The target is a DUF2218 domain-containing protein from Alphaproteobacteria.

Target sequence: MPASVARVAMEQPRRYLGQLCRHFAHRLPVTLAETSGSIAFPAGTCALAAEGDVLALRIEAADPAALPGLEDVVARHLLRFAFRDPPEVSWAREAG

Starting nanobody, numbered sequentially rather than by an antibody scheme: EVQLVESGGGLVQAGGSLRLSCVASGIITDNTLLAWYRQPPGNERDWVATILGGGTNYADSVKGRFTVSRDNAKNTLYLQMNSLEPEDTATYYCWDDDREIWGQGTLVTVSS

Folding the sequences together gives this model.
């Protein structure tokens, strides 16, 4: 499965994981646990995990052409929520 | 500032069909997450459908009857509503997730 990953160094990764999941839960299928979550976008899924001072993001899509759009949707929402201290978000592609 | 304007609401008999439009005054693209919601009289605003890229999701209560689509060249979101029931009576709103804005709404009344 084509995938893209980002390990985002930031303060309070659990807080922003929850904020992202709750934002999208109003209009997409979402699961949310204490330190993990999943957002089911129409073209792929984003898994989220809070690991110490890192928000780990993993996007999977059957069509690799969908990855850039999903990366952008997730990153711009995270950056909007973290506007006071915006993190660096760098995506790396993984072979299936 | 970008605005969303819904149209196409009206009175329709049960079993009928109606197509709603939502025109954005700004650019929308395949990477714009757009949604339809509805607010039945005296109730909270409920999610109906989401479109992002070529993909869509629907609330269970409308699956198979409603179809969301978009025409990016016209900055327009559509909702095709078939097999309408009195329970579909509501004010319908479109939502732009990036800009976090609602339209003004369009009223759909389904009579029995």
């Amino acid at each position: 499965m084509p995938a893209s990953v980002a390990r985002v160094a930031m303060e309070q990764p659990r807080r922003y994981l929850g904020q992202l999941c709750r934002h999208f839960a109003h209009r997409l299928p979402v699961t949310l646990a204490e330190t993990s979550g999943s957002i089911a976008f129409p073209a792929g899924t984003c898994a989220l995990a809070a690991e110490g001072d890192v928000l780990a993001l993993r996007i999977e899509a059957a069509d690799p052409a969908a990855l850039p759009g999903l990366e952008d949707v997730v990153a711009r929402h995270l950056l909007r929520f973290a506007f006071r201290d915006p993190p660096e978000v760098s995506w790396a592609r993984e072979a299936g | 500032e970008v605005q969303l304007v819904e149209s196409g609401g009206g009175l329709v008999q049960a079993g009928g069909s109606l197509r709603l439009s939502c025109v954005a005054s700004g650019i929308i693209t395949d990477n714009t997450l757009l949604a339809w919601y509805r607010q039945p009289p005296g109730n909270e605003r409920d999610w109906v459908a989401t479109i992002l890229g070529g993909g869509t999701n629907y609330a269970d209560s409308v699956k198979g009857r409603f179809t969301v689509s978009r025409d990016n060249a016209k900055n327009t979101l559509y909702l095709q509503m078939n097999s309408l029931e009195p329970e579909d009576t509501a004010t319908y709103y479109c939502w732009d997730d990036d800009r976090e804005i609602w339209g003004q709404g369009t009223l759909v009344t389904v009579s029995s």

All structures and effects on binding described here were predicted by computer, not measured.

## Variant 1: L52I

Predicted binding was improved by L52I in CDR2. The leucine had rested against the target's F41, P42 and V73, and isoleucine kept P42 and V73. Elsewhere, the nanobody's Y37 lost its hydrogen bond to the backbone of target H26. Since contacts were only lost, they do not explain the gain, though a β-branched side chain may sit better against this nonpolar patch. The variant became the current lead.

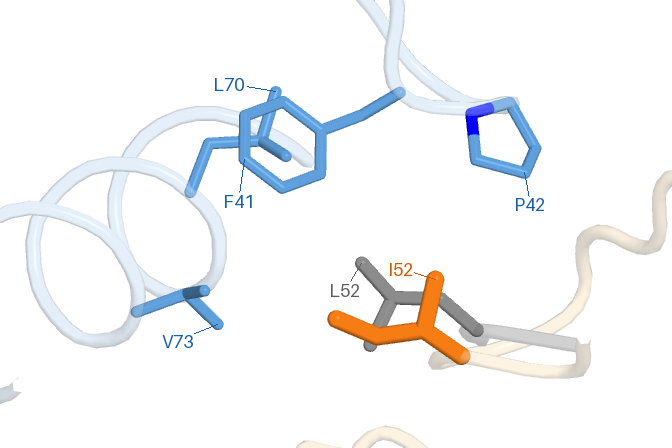
L52I beside target F41, P42, L70 and V73, with the old side chain in gray, the new one in orange and the target's residues in blue. Here and below, any dashes link polar atoms that lie close in one sampled model; the text goes by what most predictions agree on, which may be fewer bonds.

## Variant 2: G55R

G55R, also in CDR2, was predicted to diminish binding sharply. The glycine had only grazed the target's P42, and with arginine the complex could not be modelled reliably. The loop may need glycine's backbone freedom or lack room for a side chain here. G55 was kept.

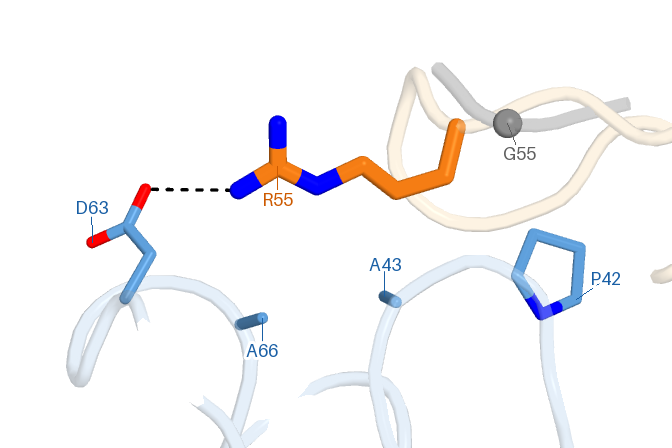
G55R with target P42, A43, D63 and A66.

## Variant 3: N31L

With N31L in CDR1, predicted binding was greatly reduced. The asparagine had hydrogen-bonded to the target's D72 and the backbone of G69. Leucine still touched both and kept the main-chain bond to target R76, but its side chain cannot form hydrogen bonds. It probably gave up polar contacts without burying enough surface in return, and it was dropped.

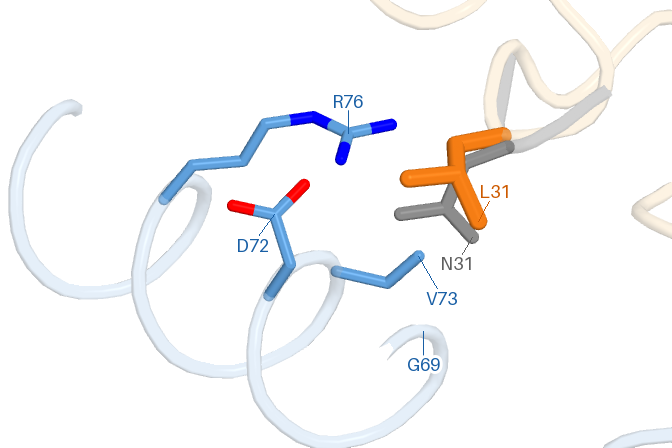
N31L with target G69, D72, V73 and R76.

## Variant 4: G55V and E100Q

Combining G55V in CDR2 with E100Q in CDR3 greatly reduced predicted binding. No dependable model of the complex emerged. Glutamine removed the charge behind E100's salt bridge to the target's R80, while valine added a branched side chain near target P42. The effects cannot be separated, although the result with G55R makes the loss of glycine a plausible cause. Neither was kept.

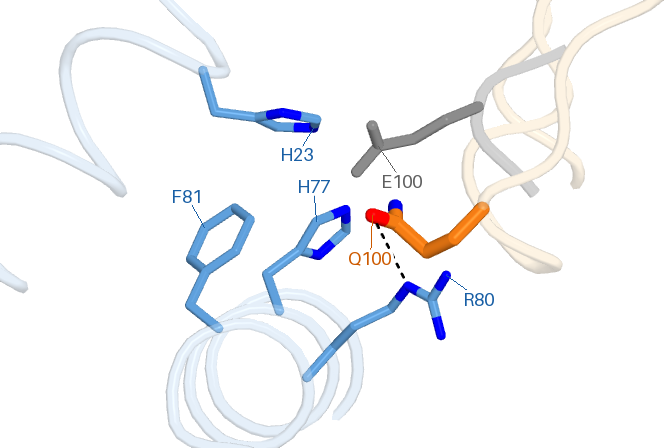
E100Q with target H23, H77, R80 and F81.

## Variant 5: N31W and D98W

N31W in CDR1 and D98W in CDR3 were together predicted to boost binding strongly. W31 gave up the asparagine's side-chain hydrogen bonds but spread across the target's A66, G69, L70 and V73. Small residues such as alanine and glycine leave a flat helical surface that can suit an indole ring.

W98 traded the aspartate's salt bridge to target R76 for packing along R76, H77 and R80, and the nanobody's E100 lost its salt bridge to R80. Both positions kept their main-chain hydrogen bonds. This variant alone could not apportion the gain, and both tryptophans passed into the current lead.

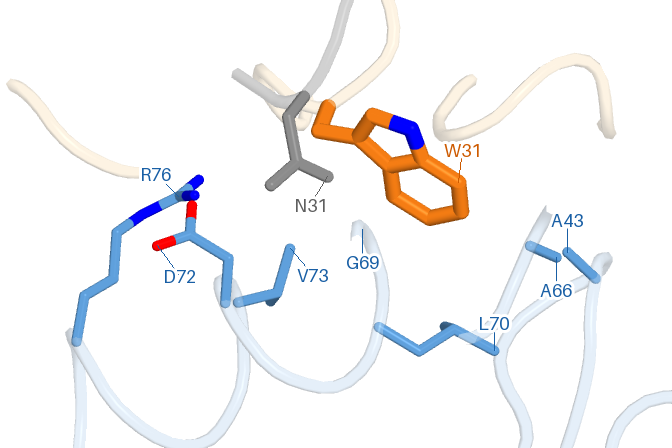
N31W with target A43, A66, G69, L70, D72, V73 and R76.

## Variant 6: T50P and D97P

Predicted binding fell steeply with T50P in CDR2 and D97P in CDR3, and the nanobody's placement became uncertain. T50 had hydrogen-bonded to the backbone of the target's R27. D97 had formed a salt bridge with that arginine and hydrogen bonds to target H23 and H77. Proline offers none of these side-chain interactions and also constrains the backbone, so either replacement could have been responsible. Both were discarded.

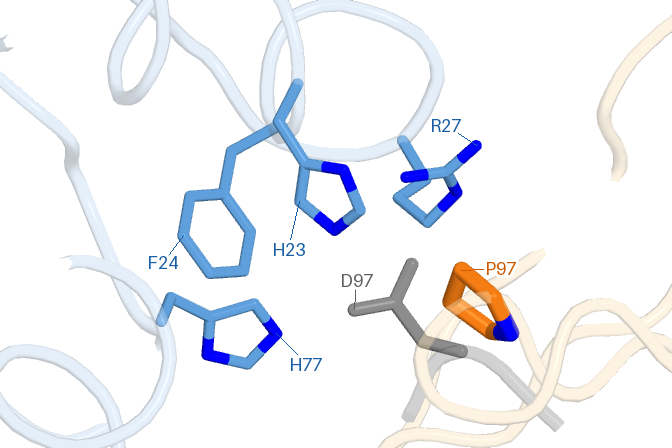
D97P, with the variant laid onto the earlier design's pose, beside target H23, F24, R27 and H77.

## Variant 7: N57Y

N57Y in CDR2 was predicted to boost binding. The asparagine had just brushed the target's L28 and P29. Tyrosine lay against both, extended to A40, F41 and P42, and hydrogen-bonded to the backbone of A40 and F41. It likely suited this spot because its ring could cover nonpolar side chains while its hydroxyl reached the main chain of a strand. Y57 joined the current lead.

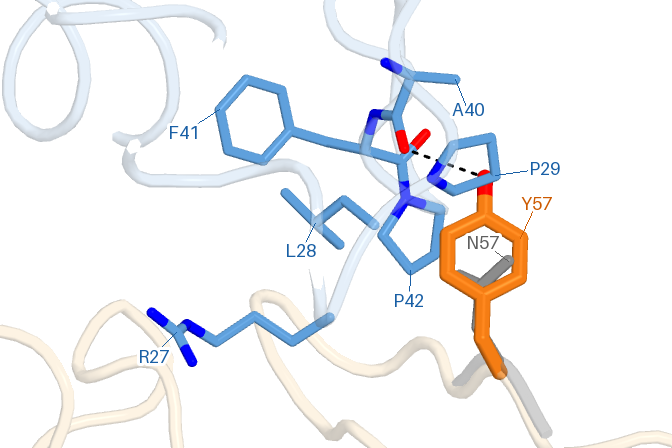
N57Y with target R27, L28, P29, A40, F41 and P42.

## Variant 8: W98D

Reversing an earlier replacement with W98D left predicted binding essentially unchanged. The aspartate lost the ring's packing against the target's H77 and R80 but restored the salt bridge to R76, and the nanobody's E100 again paired with R80. This basic patch seemed about equally well served by aromatic packing or opposite charges, which suggests that W31 supplied most of the gain in variant 5. The current lead retained W98.

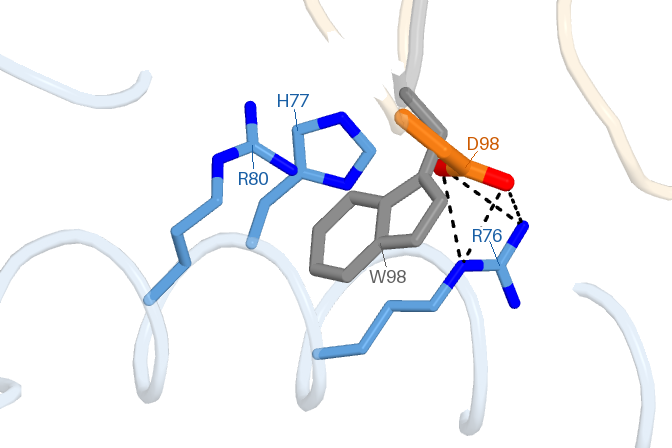
W98D with target R76, H77 and R80.

## Variant 9: I52R

For I52R, predicted binding was severely reduced. In the current lead, the isoleucine sat among the target's F41, P42 and V73, and with arginine no convincing binding mode was found. A long, charged side chain would probably be costly to bury in this hydrophobic patch, so I52 stayed.

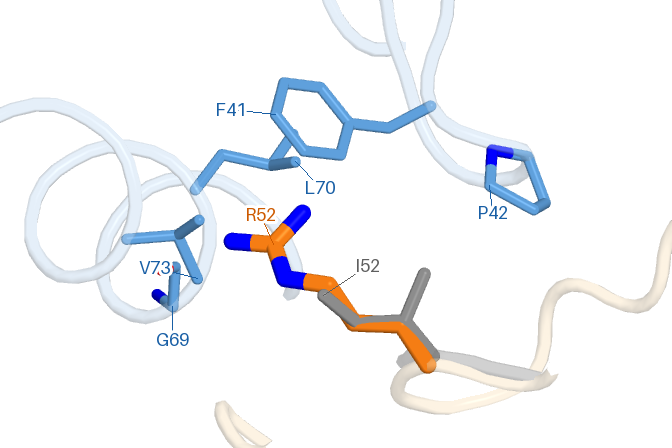
I52R, with the variant laid onto the earlier design's pose, beside target F41, P42, G69, L70 and V73.

## Variant 10: L33F and W98D

L33F in CDR1, paired with W98D, was predicted to diminish binding greatly. D98 and the nanobody's E100 again formed salt bridges to the target's R76 and R80. Because W98D alone had been neutral, the loss pointed to L33F. Phenylalanine touched the same target residues as leucine, F24, R27 and L28, so the contacts give no explanation, though the ring may have been too bulky. The pair was not adopted.

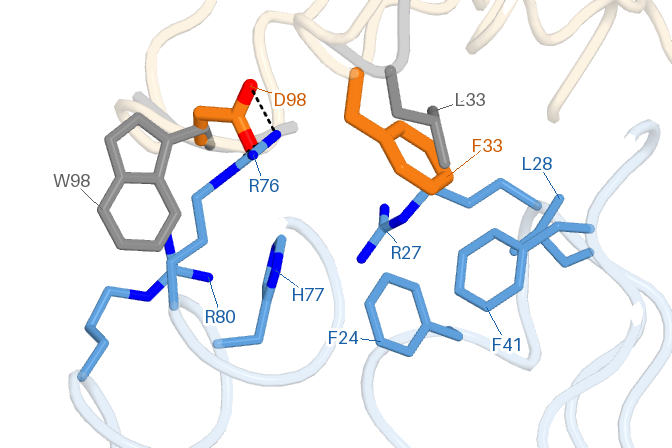
L33F and W98D with target F24, R27, L28, F41, R76, H77 and R80.

## Variant 11: W95Y

W95Y in CDR3 made no appreciable difference to predicted binding. Tyrosine lay against the target's R27 as tryptophan had. Aromatic rings pair well with arginine, and the smaller ring apparently sufficed. W95 remained in the current lead.

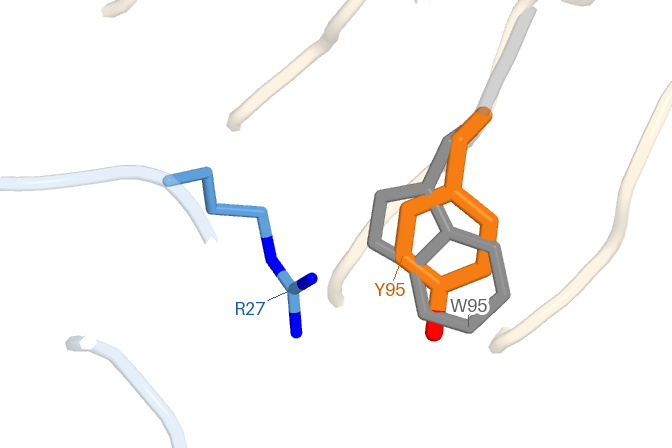
W95Y with target R27.

## Variant 12: T32V

Predicted binding was about the same with T32V in CDR1. Threonine and valine are similar in size and shape, and each only skimmed the target's R76. The hydroxyl therefore seemed to contribute little, and with nothing gained, T32 was retained.

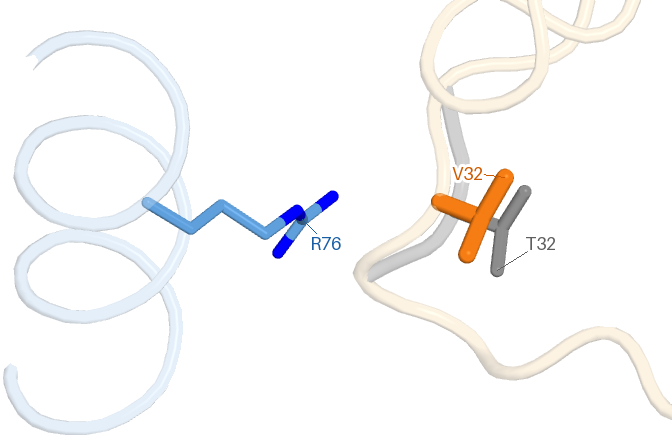
T32V with target R76.

## Variant 13: T32I

At the same position, T32I was predicted to diminish binding considerably. Isoleucine made no consistent contact with the target, but the neighbouring W31 shifted off target A66, G69 and L70 toward D72 and R76. As valine had been tolerated, the extra carbon may have disturbed the loop enough to unseat the tryptophan. The current lead stood.

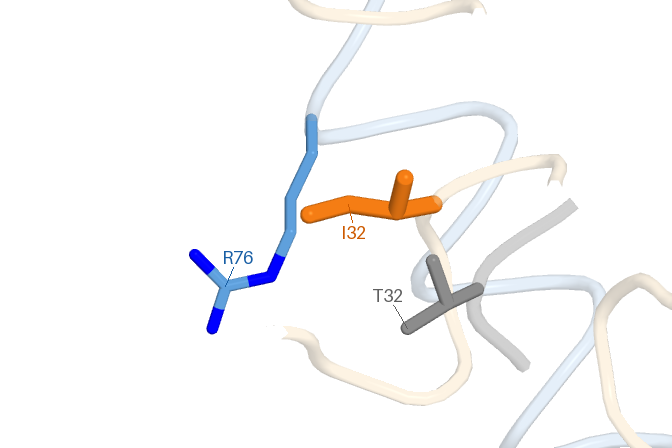
T32I with target R76.

## Variant 14: W31S

W31S brought a large reduction in predicted binding. Serine hydrogen-bonded to the target's D72 and R76 and still touched G69, but left A66, L70 and V73 uncovered. The new polar contacts apparently could not make up for the ring. Along with the N31L result, this suggested that broad coverage of the helix mattered more than either hydrogen bonding or hydrophobicity alone. W31 was kept.

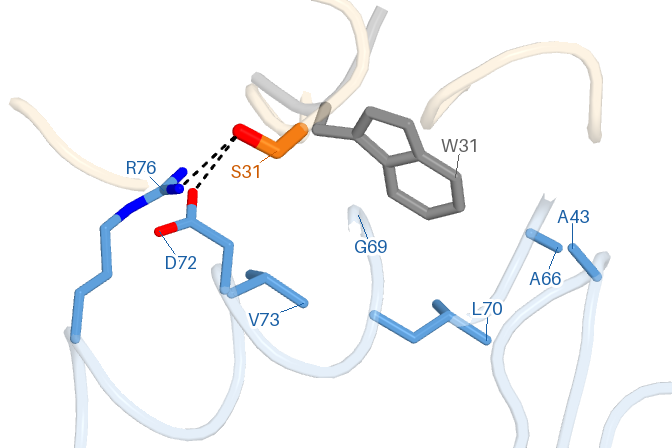
W31S with target A43, A66, G69, L70, D72, V73 and R76.

## Variant 15: L33Y

Predicted binding was much reduced by L33Y. Leucine had nestled against the target's F24, R27 and L28, whereas the tyrosine variant could not be placed on the target with any certainty. As with phenylalanine, the likeliest reading is that an aromatic ring did not fit the space. The replacement was set aside.

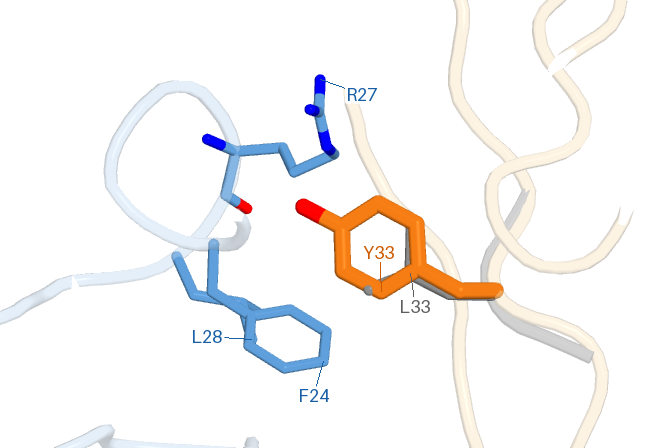
L33Y, with the variant laid onto the earlier design's pose, beside target F24, R27 and L28.

## Variant 16: L33I

L33I was predicted to diminish binding, though less than the aromatic replacements. Isoleucine held on to the target's F24 and R27 but lost L28. The nanobody's D97 gained packing against R27, while its I52 lost touch with target V73. Since the two isomers are the same size, shape appeared to matter here as well as bulk. L33 remained.

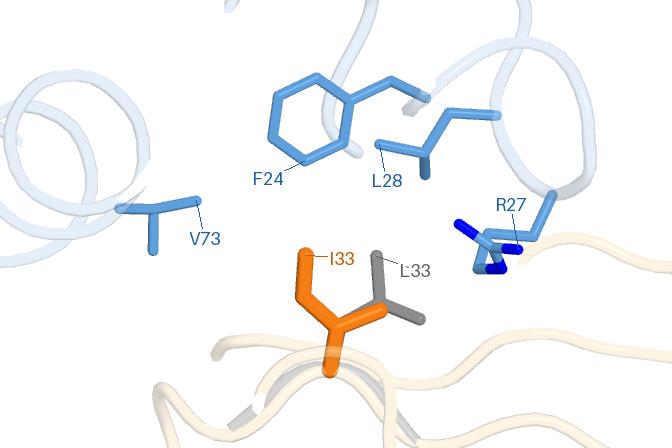
L33I with target F24, R27, L28 and V73.

## Variant 17: G53S and D97E

With G53S in CDR2 and D97E in CDR3, predicted binding was reduced. Serine, like glycine, made only glancing contact with the target's A43. The longer glutamate hydrogen-bonded to target H23 and H77 but lost the salt bridge to R27. The nanobody's E100 regained its salt bridge to target R80, while I52 slipped from V73 and Y57 lost its bond to the F41 backbone. Either replacement could have caused the decline, and neither was carried forward.

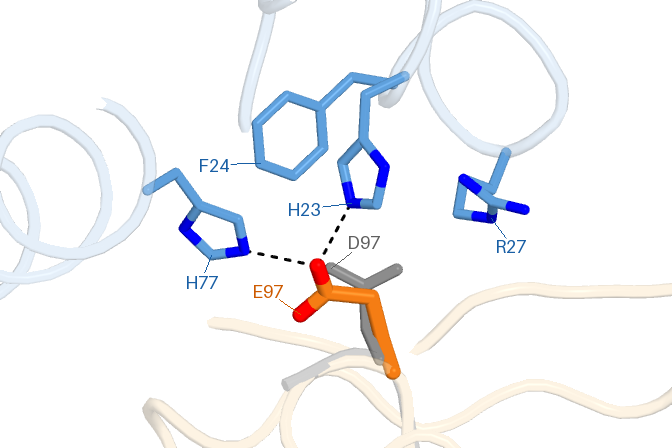
D97E with target H23, F24, R27 and H77.

## The final design

The best design overall was variant 7, carrying N31W, L52I, N57Y and D98W. Its interface was modelled with confidence, and its predicted binding was greatly improved over the starting nanobody.

Final sequence: EVQLVESGGGLVQAGGSLRLSCVASGIITDWTLLAWYRQPPGNERDWVATIIGGGTYYADSVKGRFTVSRDNAKNTLYLQMNSLEPEDTATYYCWDDWREIWGQGTLVTVSS

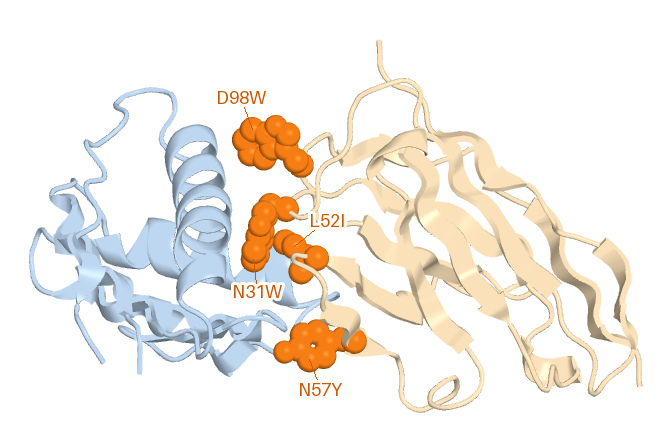
The final complex, with the target in pale blue, the nanobody in pale orange and the side chains that differ from the start as orange spheres.

The predictions favor a binder that covers this target's nonpolar patches with closely fitting side chains. Tryptophan at nanobody position 31 suits the helical surface at target A66, G69, L70 and V73. Isoleucine at 52 suits target F41, P42 and V73, and tyrosine at 57 bridges target L28 and P29 to the strand at A40 and F41. Leucine is preferred at 33, against target F24, R27 and L28.

The target's R27 is a hub in the model, held by the nanobody's Y37, W47, T50, W95 and D97. Either tryptophan or tyrosine serves at 95, and T50 and D97 look worth preserving, although neither was changed alone. Near target R76, H77 and R80, position 98 accepts tryptophan or aspartate about equally.

The predictions disfavor leucine or serine at 31, a residue larger than threonine or valine at 32, aromatic rings or isoleucine at 33, and arginine at 52. They also argue against replacing the glycine at 55 or putting prolines at 50 and 97 together.